The binder covers a largely hydrophobic surface on a flavodoxin-like domain-containing protein from the Terrabacteria group. A target helix bearing leucine, methionine and aromatic side chains forms much of this surface, with charged residues and loops around it. Binding has not been measured, and every structure and outcome described here is a computational prediction.

Target sequence: MKSLVLYRSQYGSTEQYAHWIGEELAAETDSFDNLKKYDFDDYDLIVVGEGVYAGQMKAAKRLAPLVEQYPDKRFIFFIVGIADMEDQENREKLYADLAKAMGPAVERVKVFFLRGVLDYAKMGLKHKTMMWLLVKYLQRKPEEELPKDADQLIATYGGRVSFMDKNSIEPLVRYAKGESAE

Starting design, a helical minibinder of 92 residues: QTLEGDAERIDWGGPPRSVMRQFVEVIAAHLQRQIDASEDEALVAELKRQYAQLAANYPKYMAIVDRLVAAGKSPAAVMVSAFNQIFFMEDP

A model of the two together, with the target as the first chain:
Amino acid sequence: MKSLVLYRSQYGSTEQYAHWIGEELAAETDSFDNLKKYDFDDYDLIVVGEGVYAGQMKAAKRLAPLVEQYPDKRFIFFIVGIADMEDQENREKLYADLAKAMGPAVERVKVFFLRGVLDYAKMGLKHKTMMWLLVKYLQRKPEEELPKDADQLIATYGGRVSFMDKNSIEPLVRYAKGESAE
Amino acid sequence: QTLEGDAERIDWGGPPRSVMRQFVEVIAAHLQRQIDASEDEALVAELKRQYAQLAANYPKYMAIVDRLVAAGKSPAAVMVSAFNQIFFMEDP
């Protein structure tokens, strides 16, 4: 099985996941911006990863006609975001956004949800101030009202909060290899 | 006026939509004060870019908050989730 992994990353975590997946699949791995360099006929499996944008999934939109053009190829899409991916409402919203971007083509794509990184050092003043206000807001709430990742956000304020987990790619890799039936 | 002074006047117990609106007002004021105080032309240009982005994206912030409230999330969960979506929507 010959595999291709393409990523569209703004904050680096999607790129890192793509490289980890590419290592496991012995796949060529590249930026989605270099899409035209590749002929999908050369591959059995195409994996595309994209960071979450509200109402904007540019790689997904571009991938949709290719999914239709190559009916004999397998497609995996992975979404990287900060949201708690164990929360079904978050996954449903992200899937709905993906379905809106891809139209009917989404039914041919296997989708996975991975968590990324929040890096304070890369924030401009607007985002730093927003984060400062968010932390103050959370600190004013009773502990029982806080979402489960609030403690980590407060404790690591001003630094780098990584929710990345290399092991979270295992379901995707097993699915890609045909190993996950259990 | 200072960022800390503006923040103390926020109605922190209000509904998430009101809290987000007040956050935006406080952030805009803070950006404007930094723009006004700086003689660094490159910094001023960057801060003006961030201010323009804040103003242009304000309706999207409100739409995100409204959608999260409608999904039944607690106020704290709404605000955390909204910030996460805004952060990925915008350049750092």

Each variant is made from, and ranked against, the best design so far, called the current lead. Mutations are carried forward only when the variant ranks higher.

## Trial 1: Phe87Ile

Phe87, in binder helix 4, rests against target Tyr11, Leu118, Met123 and His127. In the Phe87Ile variant, predicted recognition of the target is intact, and the starting design remains the current lead. Isoleucine keeps only His127 of these partners but adds target Ile82, which may offset the losses.

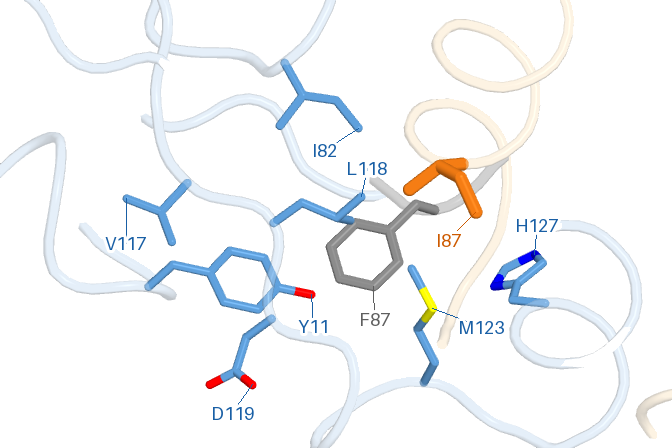
Phe87Ile, with the old side chain in gray, the new one in orange and target residues, including Tyr11, Ile82 and His127, in blue. The close-ups each come from a single predicted structure, whose polar contacts are dashed; the text counts only contacts that most of the models share.

## Trial 2: Phe88Asp and Asp91Arg

Phe88 in helix 4 touches target Val52, while Asp91 in the following loop only grazes target His127. For binding the target, Phe88Asp with Asp91Arg is predicted to be beneficial, and both are carried forward.

Asp88 lies against target Gly81 and Ile82 and hydrogen-bonds to the backbone of Ile82 and Ala83. Arg91 meets target Tyr11, hydrogen-bonds to the Val117 backbone and forms a backbone-to-backbone bond with Ala54. Satisfying exposed backbone groups probably explains the gain, although neither mutation can be credited alone.

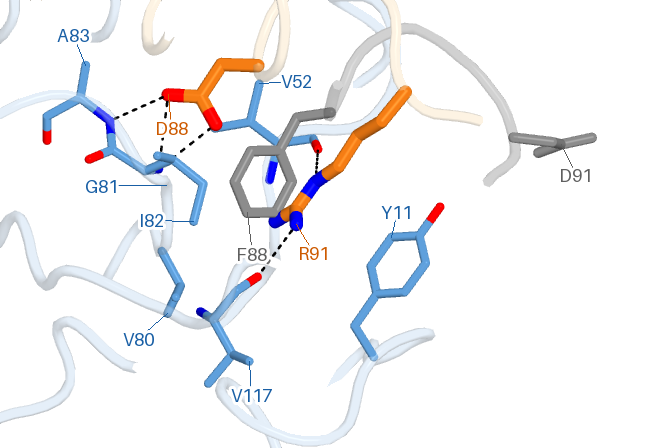
Phe88Asp and Asp91Arg with target Tyr11, Val52, Ile82, Ala83 and Val117.

## Trial 3: Ile10Met and His30Tyr

Ile10, in a binder loop, has marginal contact with target Leu133, and His30 in helix 2 lies on target Leu125 and Thr129. Modeled together, Ile10Met and His30Tyr appear to leave binding unaffected and are not kept. Both new side chains have the same partners as before, suggesting that they add little.

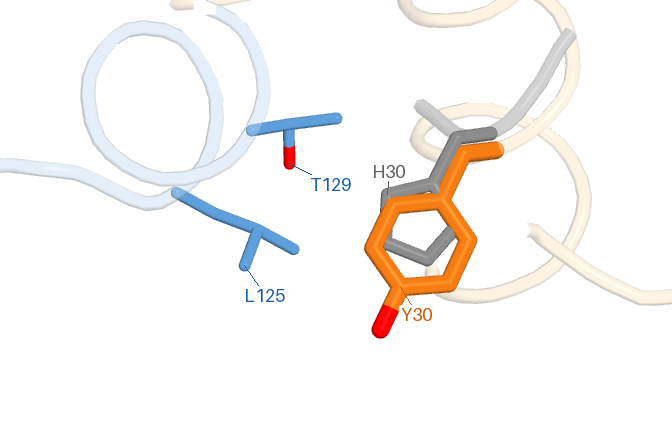
His30Tyr beside target Leu125 and Thr129.

## Trial 4: Ile27Val

Ile27 in helix 2 sits among target Lys126, Thr129, Met130 and Leu133. Compared with the current lead, Ile27Val is predicted to preserve affinity, so isoleucine stays. Valine no longer reaches Leu133 but holds the other contacts, and a smaller branched side chain seems sufficient.

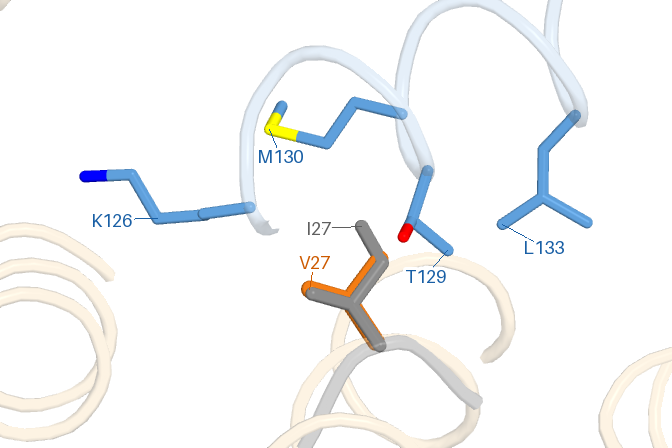
Ile27Val with target Lys126, Thr129, Met130 and Leu133.

## Trial 5: Ala7Phe

Ala7 in helix 1 touches target Trp132. In the Ala7Phe variant, computed recognition of the target is essentially unchanged, and the current lead stands. The ring contacts target Lys136 as well as Trp132, but binder Leu3 loses target Thr129 and binder Glu4 loses Trp132. The added bulk may simply trade one contact for others.

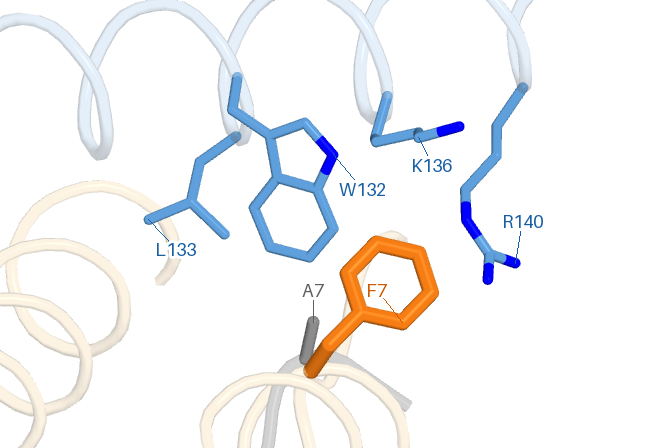
Ala7Phe near target Trp132 and Lys136.

## Trial 6: Val80Phe and Glu90Met

In helix 4, Val80 fits against target Leu138, Pro147 and Leu153, while Glu90 forms a salt bridge with target Lys126 and a hydrogen bond with His127. As far as predicted binding goes, Val80Phe with Glu90Met is detrimental, and the pair is dropped.

Phe80 adds contacts with target Asp149 and Ala150, while binder Asn84 loses its hydrogen bond to Asp149. Met90 gives up both polar interactions and touches target Met57 and Asp97 instead. Crowding at position 80, the lost charge pair, or both could be responsible.

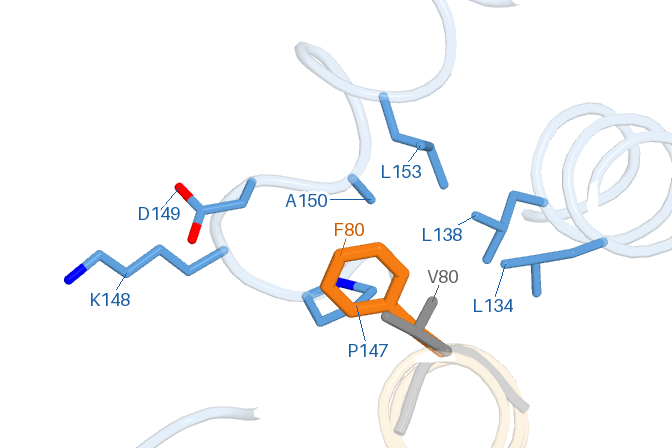
Val80Phe among target Leu138, Pro147, Asp149, Ala150 and Leu153.

## Trial 7: Gln53Trp

Gln53 in helix 3 hydrogen-bonds to target Lys126. When Gln53Trp is modeled, it appears to have no effect on binding, and it is not adopted. Tryptophan scarcely reaches the lysine, which suggests that this hydrogen bond is dispensable.

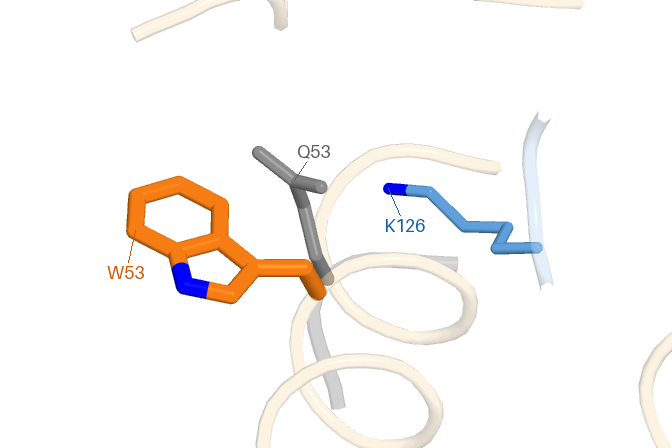
Gln53Trp beside target Lys126.

## Trial 8: Gln53Trp and Val80His

Binder Gln53 bonds to target Lys126, and binder Val80 occupies the patch formed by target Leu138, Pro147 and Leu153. Relative to the current lead, Gln53Trp with Val80His is predicted to reduce affinity, and neither is kept.

Trp53 again makes little contact. His80 loses target Leu138 and meets Asp149, whose hydrogen bond with binder Asn84 disappears. Because Gln53Trp alone is neutral, Val80His is the likely cause, perhaps because a larger, polar ring fits this nonpolar patch poorly.

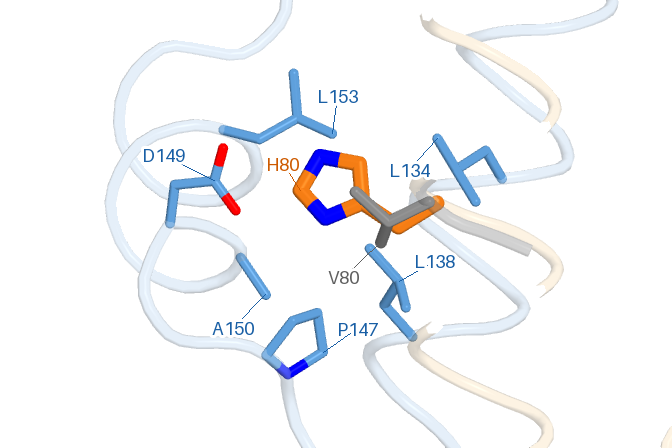
Val80His with target Leu138, Pro147, Asp149 and Leu153.

## Trial 9: Asn84Leu

Asn84 in helix 4 contacts target Ile82 and Ala83 and hydrogen-bonds to Asp149. In the Asn84Leu variant, predicted recognition of the target is far better, making it the current lead.

Leucine retains Ile82 and Ala83 and forgoes the hydrogen bond. No new partner accounts for so large a gain, but burying leucine against these nonpolar residues plausibly costs less than stripping water from an amide. The result also cautions against blaming the position 80 outcomes on the lost Asp149 bond alone.

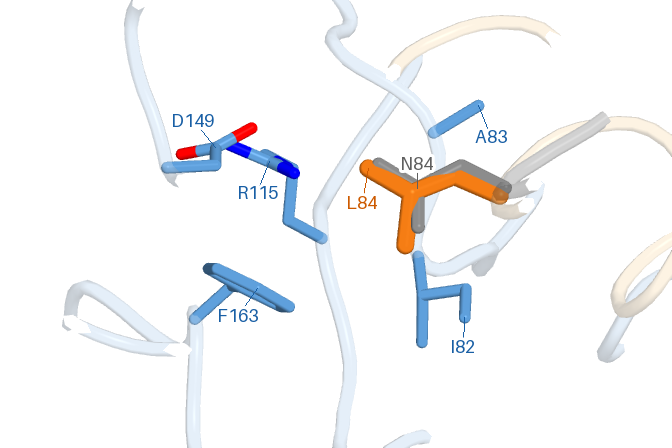
Asn84Leu with target Ile82, Ala83 and Asp149.

## Trial 10: Leu54Arg

Leu54 in helix 3 leans on target Lys126. In terms of computed binding, Leu54Arg is neutral, and leucine is retained. Arginine keeps this contact despite the like charge, possibly by using its aliphatic stem while its tip faces solvent.

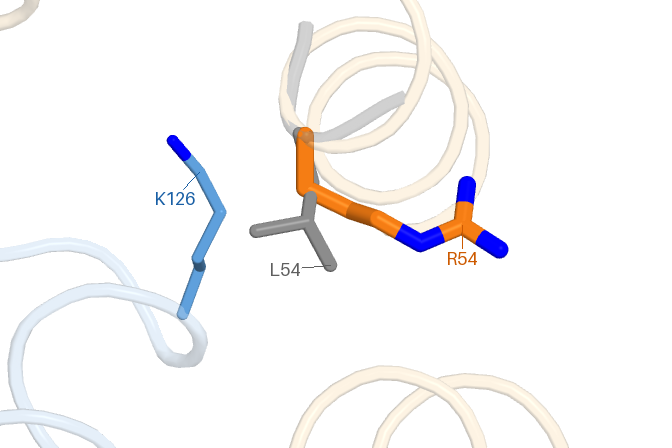
Leu54Arg next to target Lys126.

## Trial 11: Phe23Lys and Ile86Arg

Phe23 in helix 2 touches target Leu133 and Leu134, and Ile86 in helix 4 touches target Met130. The modeled combination of Phe23Lys and Ile86Arg appears to leave binding as it is, and the current lead is unchanged. Lys23 keeps only Leu133, while Arg86 stays on Met130. Their long carbon chains may replace enough of the original packing.

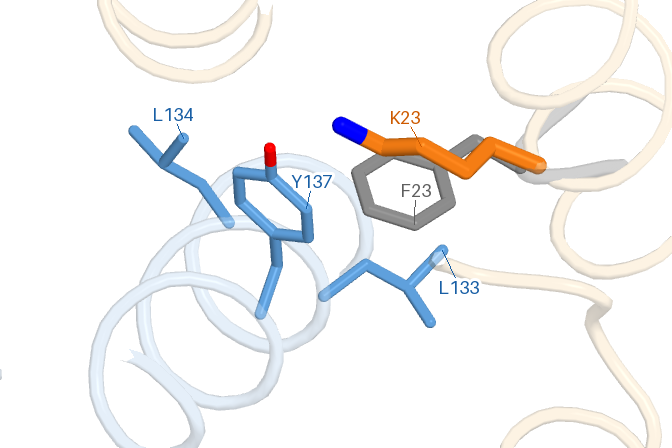
Phe23Lys with target Leu133, Leu134 and Tyr137.

## Trial 12: Tyr61Trp

Tyr61 in helix 3 lies against target Met130. Tyr61Trp is expected to match the affinity of the current lead and is not carried forward. Tryptophan covers the same methionine, which binder Met20 now also touches, so either aromatic ring seems adequate.

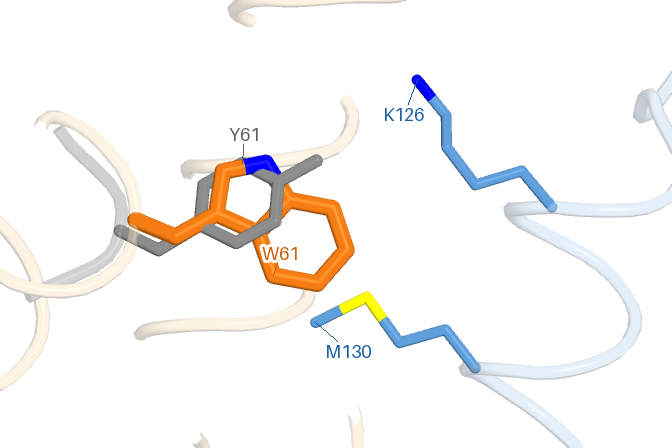
Tyr61Trp near target Lys126 and Met130.

## Trial 13: Phe87Ile

In the current lead, Phe87 of helix 4 contacts target Ile82, Leu118, Met123 and His127. In this Phe87Ile variant, predicted recognition of the target is better, and the mutation is adopted.

Ile87 exchanges target Met123 for Met131 and keeps the rest, including Leu118, which it loses in trial 1. The same mutation is neutral there, so the intervening changes at binder positions 84, 88 and 91 may seat the helix in a way that suits a branched side chain.

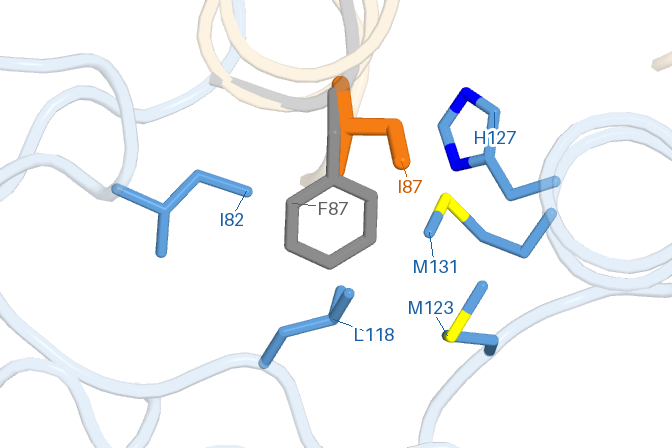
Phe87Ile among target Ile82, Leu118, Met123, His127 and Met131.

## Trial 14: His30Ser

His30 in helix 2 covers target Leu125 and Thr129. As far as modeled binding goes, His30Ser is neutral, and histidine stays. Serine hardly reaches either residue. With tyrosine also tolerated in trial 3, packing here probably contributes little.

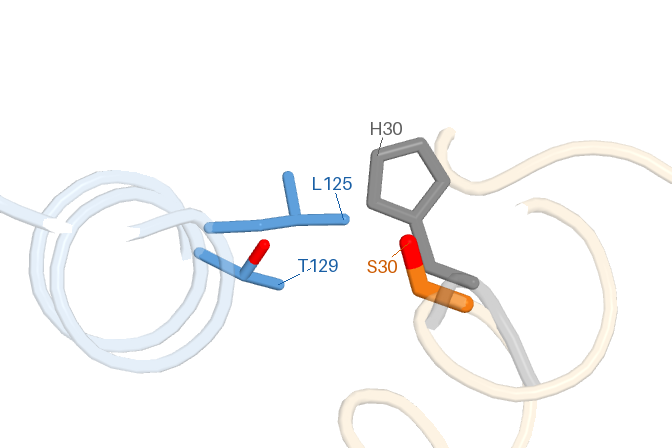
His30Ser beside target Leu125 and Thr129.

## Trial 15: Glu4Arg and Glu90Met

Glu4 in helix 1 rests on target Trp132, and Glu90 in helix 4 makes its polar bonds with target Lys126 and His127. Modeled as a pair, Glu4Arg and Glu90Met appear to impair binding and are discarded.

Arg4 nearly loses Trp132, and Met90 touches Lys126 and His127 without the salt bridge or hydrogen bond. Both variants containing Glu90Met rank lower, which points to those bonds, although the mutation is never tested alone.

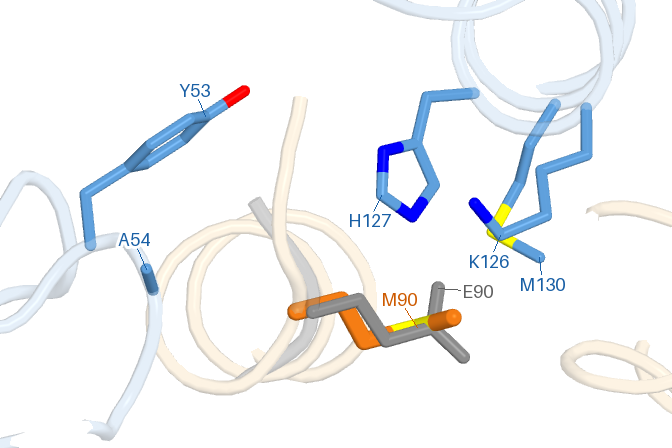
Glu90Met with target Lys126, His127 and Met130.

## The best design and what the target favors

The best design comes from trial 13. It carries Asn84Leu, Phe87Ile, Phe88Asp and Asp91Arg, ranks far above the start and has a confidently predicted interface.

Final sequence: QTLEGDAERIDWGGPPRSVMRQFVEVIAAHLQRQIDASEDEALVAELKRQYAQLAANYPKYMAIVDRLVAAGKSPAAVMVSAFLQIIDMERP

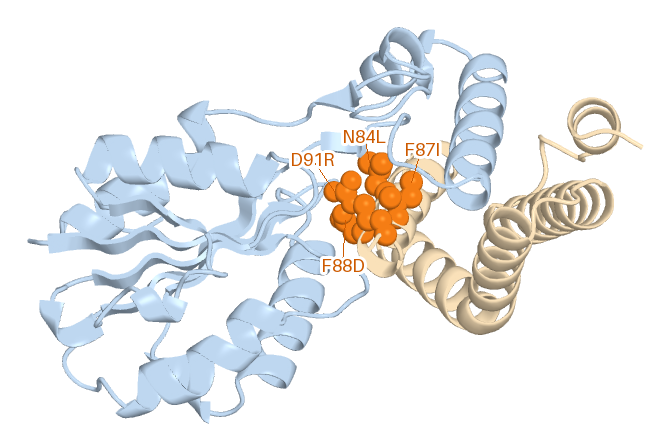
The final complex, with the target in pale blue, the binder in pale orange and side chains that differ from the start as orange spheres.

The predictions place most weight on binder helix 4 and the loop after it. They favor leucine at position 84 against target Ile82 and Ala83, and the pairing of aspartate at 88 with arginine at 91 to hydrogen-bond with the target backbone. With those in place, they prefer isoleucine to phenylalanine at 87. They also appear to favor a compact hydrophobic residue at 80 and, less certainly, glutamate at 90 opposite target Lys126 and His127.

Binder helices 1 to 3 cover the target helix from Leu125 to Arg140, yet positions 7, 23, 27, 30, 53, 54 and 61 accept the substitutions tried without predicted gain. Extra aromatic bulk there offers little. The changes to avoid, on these predictions, are a return to a polar amide at 84, bulky or polar rings at 80 and, probably, loss of the negative charge at 90.